# Substitutions in a minibinder against a bacterial toxin 44 domain-containing protein

The target is a bacterial toxin 44 domain-containing protein.

Target sequence, possibly a single domain of the protein: MASVPTPGPSSIVIANNMREARQNGMSRNMATASTYYWFYQKIRNGGPWDYKKFDPYFAAFGNFNFGAAGTAAGIPAKILLIGGGWAQNRAGTSKPEWGKWYDKPPYGDDPTDQRNIREGIDYAIQNGY

Starting sequence of the 63-residue minibinder: MDFMDKIPEFAEVISSDNVSDEDKEEMSDIINEIMDIEDEEEIDEEELAKAEKRFEELYKRVA

Computed backbone of the complex, before any changes:
Amino acid sequence: MASVPTPGPSSIVIANNMREARQNGMSRNMATASTYYWFYQKIRNGGPWDYKKFDPYFAAFGNFNFGAAGTAAGIPAKILLIGGGWAQNRAGTSKPEWGKWYDKPPYGDDPTDQRNIREGIDYAIQNGY
Amino acid sequence: MDFMDKIPEFAEVISSDNVSDEDKEEMSDIINEIMDIEDEEEIDEEELAKAEKRFEELYKRVA
Repeated sequence: MASVPTPGPSSIVIANNMREARQNGMSRNMATASTYYWFYQKIRNGGPWDYKKFDPYFAAFGNFNFGAAGTAAGIPAKILLIGGGWAQNRAGTSKPEWGKWYDKPPYGDDPTDQRNIREGIDYAIQNGY
Repeated sequence: MDFMDKIPEFAEVISSDNVSDEDKEEMSDIINEIMDIEDEEEIDEEELAKAEKRFEELYKRVA
């Protein structure tokens, strides 16, 4: 069973974020244009769900929240995982051994980040999203 | 708001098994260009319009 990473804010924050994401989004895998617009405003650098900005040790929690809230908003798992790799590539911090963001896991992303995103996805599903 | 308008189309394309790697990479390059233009203190509207047109033409071809 997936569990919320530590250090980070409490698991209640993840539960609240998933609820907010579903309220502003769609049911599983049904994300629309307005879903992506809304979600980006939350997760972007400097946004309210940019948890590593509050404390660098919250990066795992932030990746988990991205997966969990993204799934609750109705965004498909593949898009969330590719999105992580795309962002890593744009930041210039991808490594050759991680492959290409458009290809296959870990999508050019740090495998630890991808695992945290995947566990967040699984957590949302396990909680009924 | 031009980058934000492209997010749904970009999400569709990058997750598609029917779009070539080369086209995905090209679309990503256009998105990065739009984002970089919009980060400027003075936005070059002519260059932004060109990048948006390239995006729409590529999207029409692959979608």

All structures here are computed models, so every effect on binding is a prediction and not a measurement.

## Round 1: D36Q and D39Q

The paired substitutions D36Q and D39Q, in helix 2 of the binder, score below the starting design. Binder D36 forms a salt bridge with target R90, and binder D39 grazes the same arginine, whereas neither glutamine keeps a lasting contact with the target. A neutral amide cannot form an ion pair, so the lost salt bridge is a plausible cause, although the effects of the two substitutions cannot be separated. The starting design remains the template, meaning the best design so far, on which the next round builds.

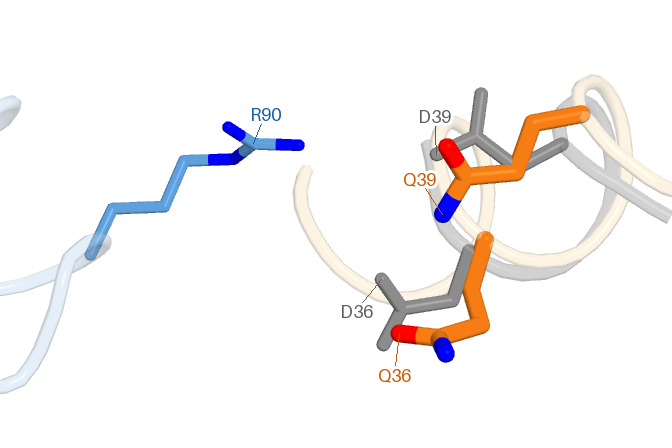
Binder substitutions D36Q and D39Q beside target R90, with old side chains in gray, new ones in orange and the target in blue. Dashes in these pictures mark polar contacts in a single prediction; only those that persist from model to model count as bonds in the text.

## Round 2: P8K

With P8K, in helix 1, predicted affinity rises. The proline rests against target A33, and the lysine keeps that contact while also reaching target T32 and Y36. Nearby contacts shift: binder F3 and I7 both pick up target Y37, and binder M4 gains target S34 while leaving target Y40. The long, flexible lysine side chain probably covers this surface better than the compact proline ring, and removing a proline may also relax the helix. P8K enters the template.

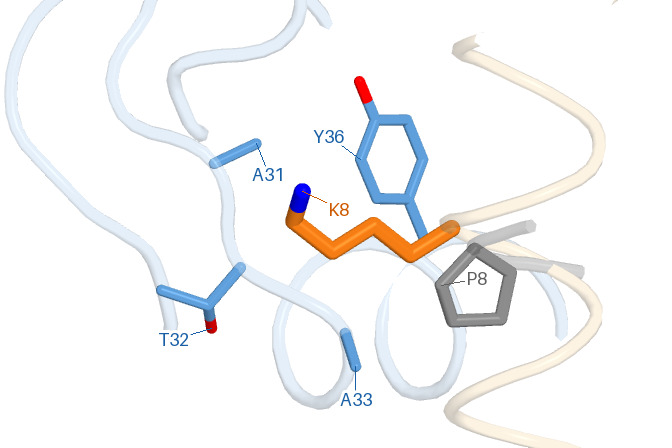
Binder P8K with target A31, T32, A33 and Y36.

## Round 3: K8L

Replacing the new lysine with leucine, K8L, is predicted to be harmful. Leucine still lies against target A33 and Y36 but no longer meets target T32, a loop residue just before the helix that carries them. This suggests that reach or a polar tip is worth more here than added hydrophobicity. The template keeps K8.

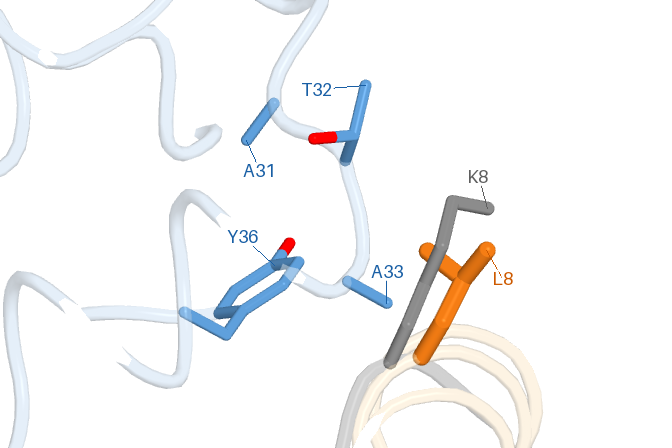
Binder K8L with target A31, T32, A33 and Y36.

## Round 4: M4I

M4I, near the start of helix 1, scores below the template. Methionine contacts target S34 and Y37, while isoleucine contacts target A33 and Y37. This small exchange does not by itself explain the result. One possibility is that isoleucine, which branches close to the backbone, fits awkwardly where this turn of the helix meets the target. The substitution is not carried forward.

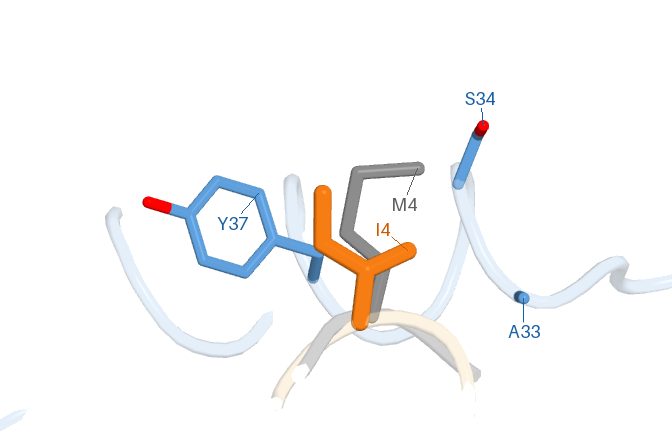
Binder M4I with target A33, S34 and Y37.

## Round 5: F10D and N32F

When F10D in helix 1 is combined with N32F in helix 2, predicted affinity falls sharply. In the template, binder F10 lies against target W86 and W101, and binder N32 both touches and hydrogen-bonds to target R90. The variant cannot be placed reliably on the target, so its contacts are unknown.

Aspartate would bring a charge to an aromatic surface, and phenylalanine lacks the amide with which asparagine makes hydrogen bonds. Either change could be costly, and this round cannot divide the loss between them. Both are discarded.

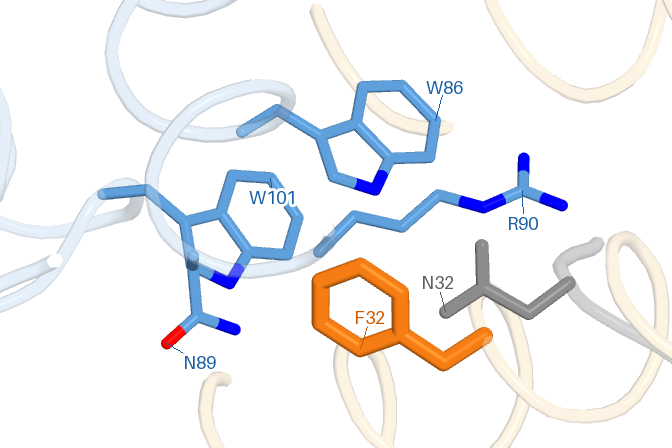
Binder N32F with target W86, N89, R90 and W101.

## Round 6: F10G

The single substitution F10G scores far below the template. Glycine removes the ring that meets target W86 and W101, and the modeling finds no dependable bound arrangement. A change at binder position 10 is therefore enough on its own to cause a large predicted loss. The likely reason is an unfilled space beside the tryptophans, perhaps compounded by the tendency of glycine to loosen helices. F10 stays in the template.

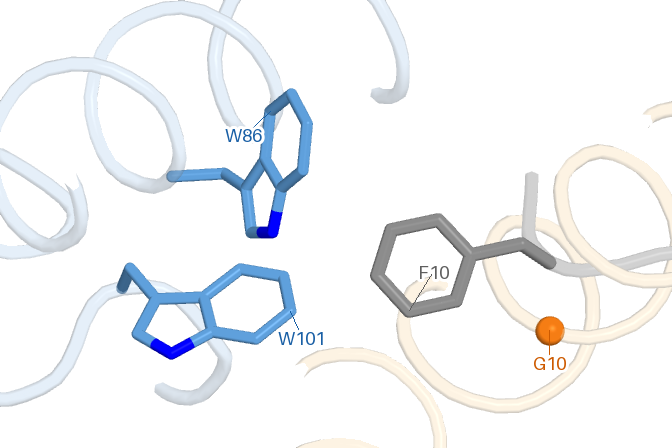
Binder F10G with target W86 and W101.

## Round 7: F10W

F10W, which puts a larger aromatic group at the same position, is predicted to be very harmful. Whereas phenylalanine settles against target W86 and W101, the tryptophan variant has no well-defined position on the target. Aromatic character alone appears insufficient. Together with the glycine result, this suggests a space closely matched to a phenyl ring, though no specific clash can be identified. The template is unchanged.

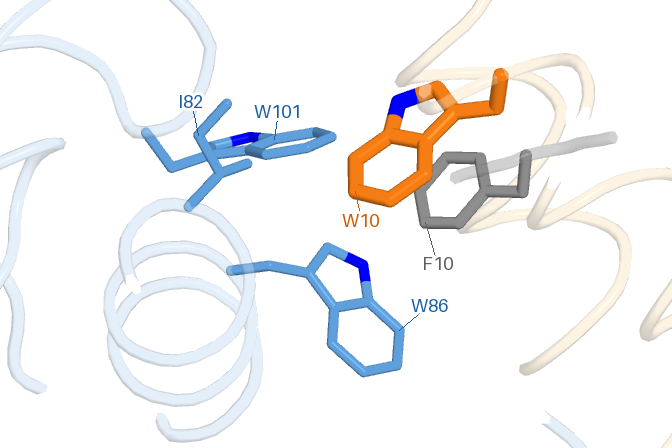
Binder F10W with target I82, W86 and W101.

## Round 8: N32R

Predicted affinity falls with N32R, in helix 2. The new arginine still touches target R90, but the hydrogen bond made by asparagine is gone and two positive side chains now lie close together. Repulsion between them is a reasonable explanation, particularly as target R90 is also the salt-bridge partner of binder D36. The substitution is set aside.

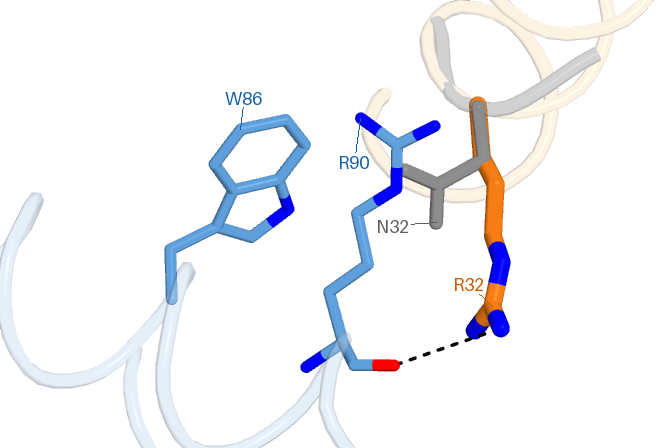
Binder N32R with target W86 and R90.

## Round 9: K8R

K8R, which preserves the positive charge at binder position 8, scores below the template. Like leucine, arginine contacts target A33 and Y36 but misses target T32, so length and charge do not suffice. Of the residues tried here, only lysine meets that threonine, and its slender chain may fit where the broad guanidinium group of arginine does not. K8 is retained.

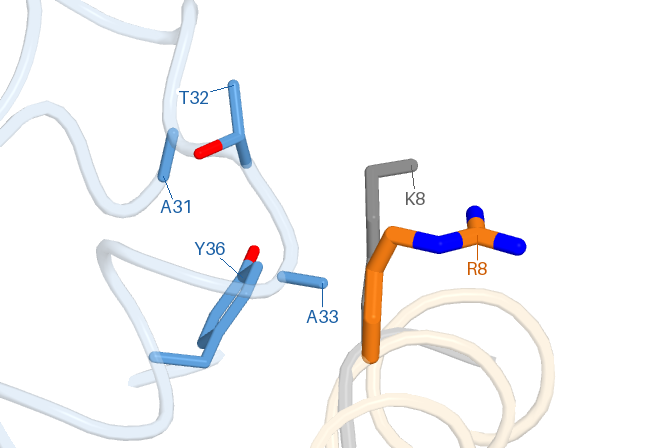
Binder K8R with target A31, T32, A33 and Y36.

## Round 10: I7L

I7L, an exchange between isomers in helix 1, is predicted to be helpful. Isoleucine touches target Y36, Y37 and Y40, while leucine in this model touches only target Y36 and Y37, so added contacts do not account for the gain. Leucine generally suits a helix better than isoleucine does, and its more distant branch point may sit more comfortably against the tyrosine rings. The template takes on I7L.

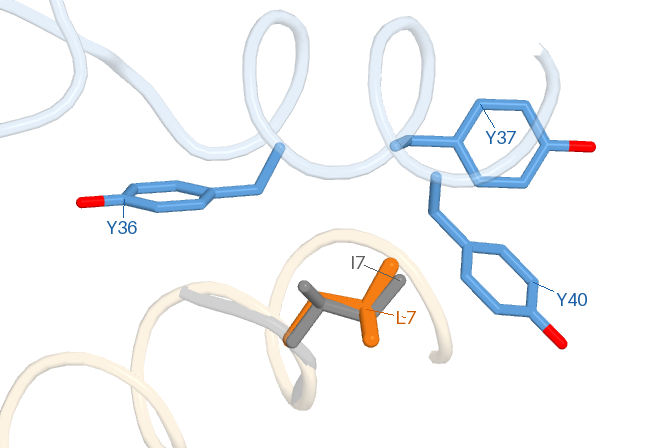
Binder I7L with target Y36, Y37 and Y40.

## Round 11: S28L

S28L, in helix 2, brings a large fall in predicted affinity. The serine hydrogen-bonds to target W86 and nestles against target W101, but with leucine no trustworthy model of the complex emerges. Leucine both removes the hydroxyl and adds bulk. The helix probably approaches the tryptophans too closely to admit it, although crowding cannot be distinguished from loss of the hydrogen bond. The template keeps S28.

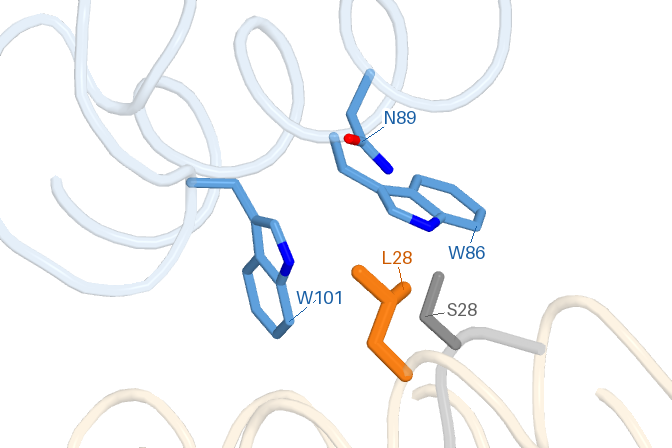
Binder S28L with target W86, N89 and W101.

## Round 12: F10W

F10W, now made on the template that carries L7, again scores far below its parent. Phenylalanine still contacts target W86 and W101 in this background, and the tryptophan variant once more lacks a credible binding mode. The change one helical turn away evidently does not help the binder accommodate the larger ring. F10 is retained.

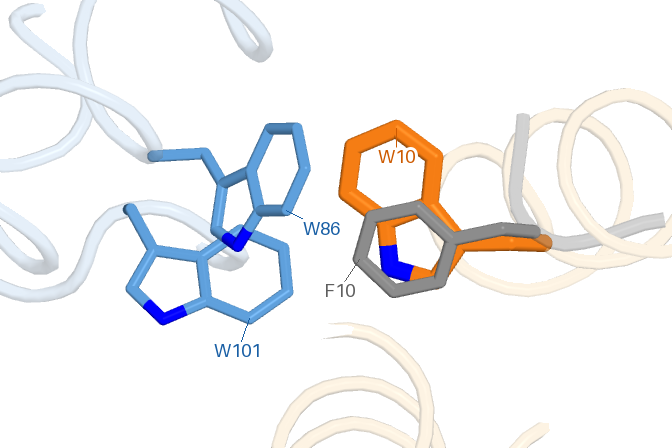
Binder F10W with target W86 and W101.

## Round 13: N32Q

N32Q lengthens the amide side chain by one methylene group, and predicted affinity rises. Glutamine stays against target R90 without the hydrogen bond that asparagine makes. The arginine changes partners, gaining a hydrogen bond with binder S28 and a salt bridge with binder D29 while losing its salt bridge with binder D36. The benefit may come from this rearranged polar network more than from any bond made by glutamine itself. N32Q is carried forward.

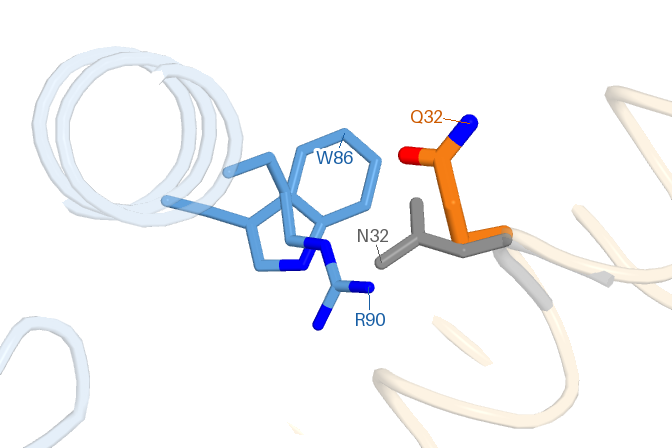
Binder N32Q with target W86 and R90.

## Round 14: M4P

The M4P variant scores above the template. Methionine at this stage contacts target A33, S34 and Y37, and proline keeps target A33 and Y37. Isoleucine has those same partners in round 4 with the opposite outcome, so the contacts do not explain the difference. Proline is often well tolerated in the first turn of a helix, and here it may stiffen the backbone while presenting a compact ring to the tyrosine. M4P joins the template.

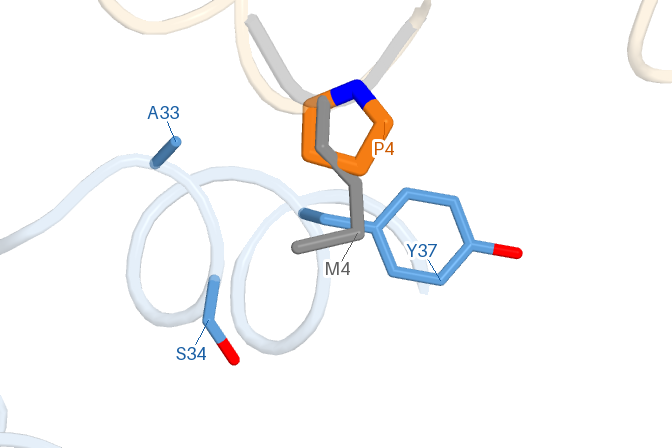
Binder M4P with target A33, S34 and Y37.

## Round 15: I14V

I14V, in helix 1, is predicted to be harmless, scoring about level with the template. Isoleucine spans target I82 and W101, whereas the shorter valine reaches only the tryptophan. Elsewhere, binder M1 gains contact with target Y37 and binder F10 with target W101. These adjustments may offset the loss, or the contact with target I82 may contribute little. With no clear gain, the template keeps I14.

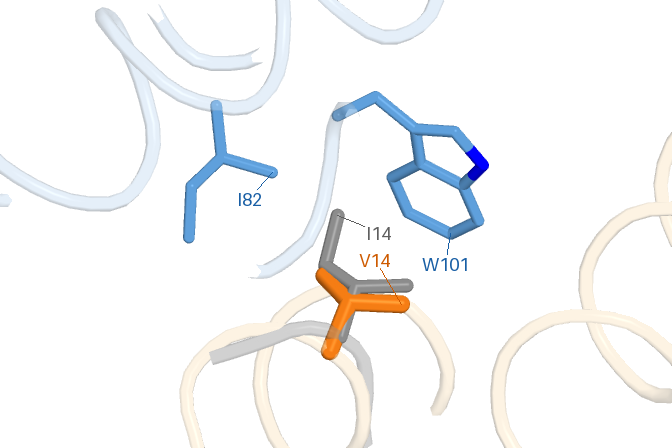
Binder I14V with target I82 and W101.

## Round 16: D21G and K60D

Together, D21G in helix 2 and K60D in helix 3 raise predicted affinity. Binder D21 rests on target Y102, which the glycine only brushes, and binder position 60 has no persistent target contact as either lysine or aspartate. The new contacts arise elsewhere: binder S15 meets target I79, binder K24 meets target W101, and binder E25 forms a hydrogen bond to that tryptophan.

Removing the side chain at position 21 may let helix 2 settle against the target loop, while the charge reversal could act indirectly. Neither substitution is tested alone, so the gain belongs to the pair, and both enter the template.

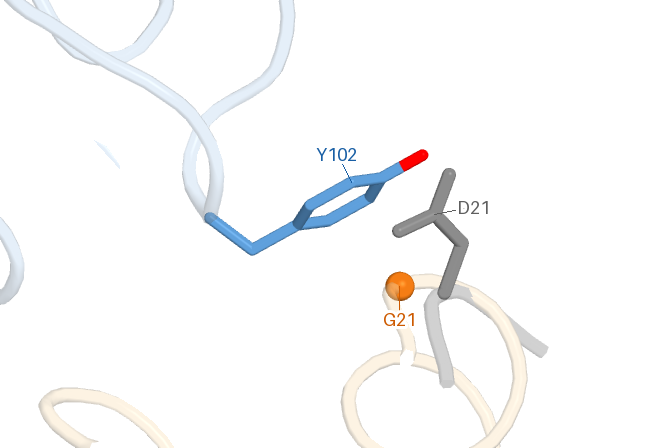
Binder D21G with target Y102.

## Round 17: F3L

Predicted affinity is essentially unchanged by F3L, at the start of helix 1. Phenylalanine contacts target Y37 and Y40, and leucine retains only the former. An aromatic ring thus seems dispensable here, at least when a hydrophobic side chain remains against target Y37. The template continues with F3.

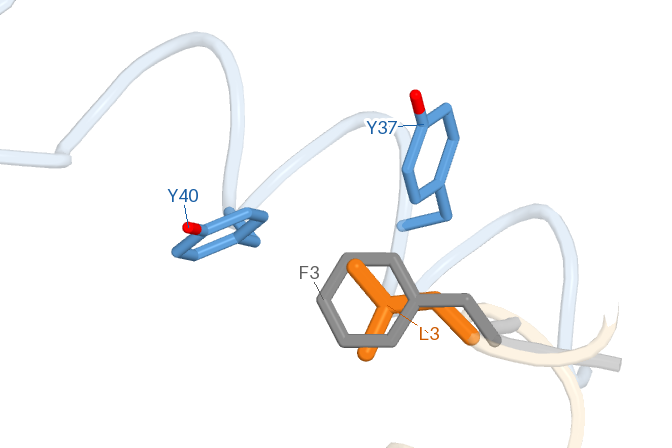
Binder F3L with target Y37 and Y40.

## Round 18: E25F

E25F, in helix 2, is predicted to be harmful. Glutamate lies along target W101 and Y102 and hydrogen-bonds to the tryptophan, whereas phenylalanine makes only glancing contact with target W101. Binder K24 also loses its contact with that residue, and binder S28 loses its hydrogen bond to target R90. Although this target loop is aromatic, it appears better served by a flexible side chain that can hydrogen-bond than by another rigid ring. The template keeps E25.

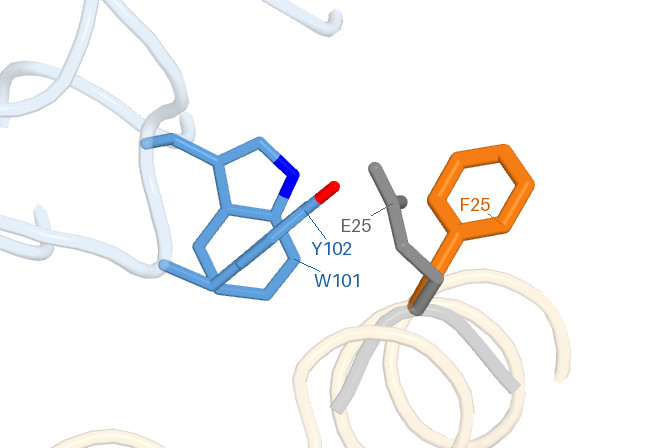
Binder E25F with target W101 and Y102.

## Round 19: K53D

The charge reversal K53D, in helix 3, scores about the same as the template. Neither lysine nor aspartate engages the target in a sustained way, which is consistent with a position outside the binding surface. The substitution is not adopted.

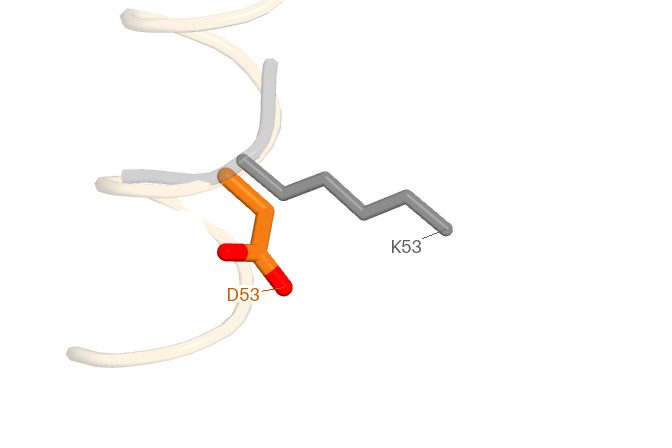
Binder K53D, with no target residue near enough to be drawn.

## The final design: M4P, I7L, P8K, D21G, N32Q and K60D

The best design overall is the template established in round 16. It scores far above the starting design, and its interface is predicted with confidence.

Final sequence: MDFPDKLKEFAEVISSDNVSGEDKEEMSDIIQEIMDIEDEEEIDEEELAKAEKRFEELYDRVA

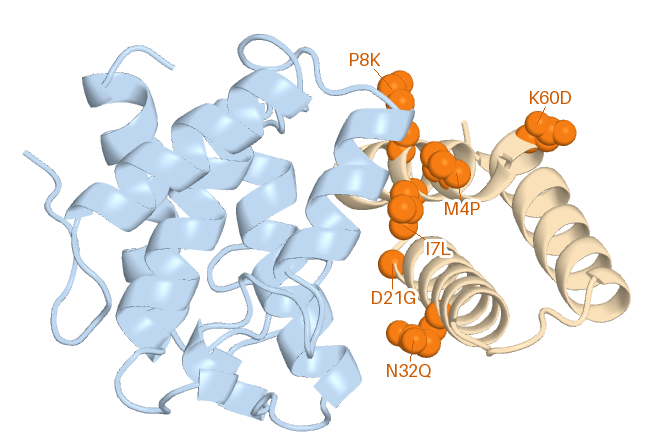
The whole final complex, with the target in pale blue, the binder in pale orange and the side chains that differ from the start as orange spheres.

## What the predictions favor against this target

Along binder helix 1, the predictions favor nonpolar side chains of particular shapes against target A33, Y36, Y37 and Y40. Proline is preferred at binder position 4 and leucine at position 7, while position 3 accepts phenylalanine or leucine. Lysine, which also reaches target T32, is the best residue tried at position 8. Farther along, binder A11, I14 and S15 cover target I79 and I82, with valine tolerated at position 14. Binder D17, never varied, pairs with target K78.

The most sensitive positions tested face target W86 and W101. The models favor phenylalanine at binder position 10 and a small, hydrogen-bonding serine at position 28. Around them, helix 2 does best with polar side chains: binder K24 and E25 against target W101 and Y102, and the neutral Q32 and acidic D29 of the binder beside target R90. In the final model, binder M35 also contacts target Y40 and W86, and binder D39 forms a salt bridge with target R44. Glycine at binder position 21 and aspartate at position 60 are supported only as a pair.

The predictions argue against removing or enlarging the ring at binder position 10, adding a bulky hydrophobic group at position 28, or replacing the glutamate at position 25 with phenylalanine. Near target R90, they favor keeping an acidic partner within reach and avoiding a positive charge at binder position 32.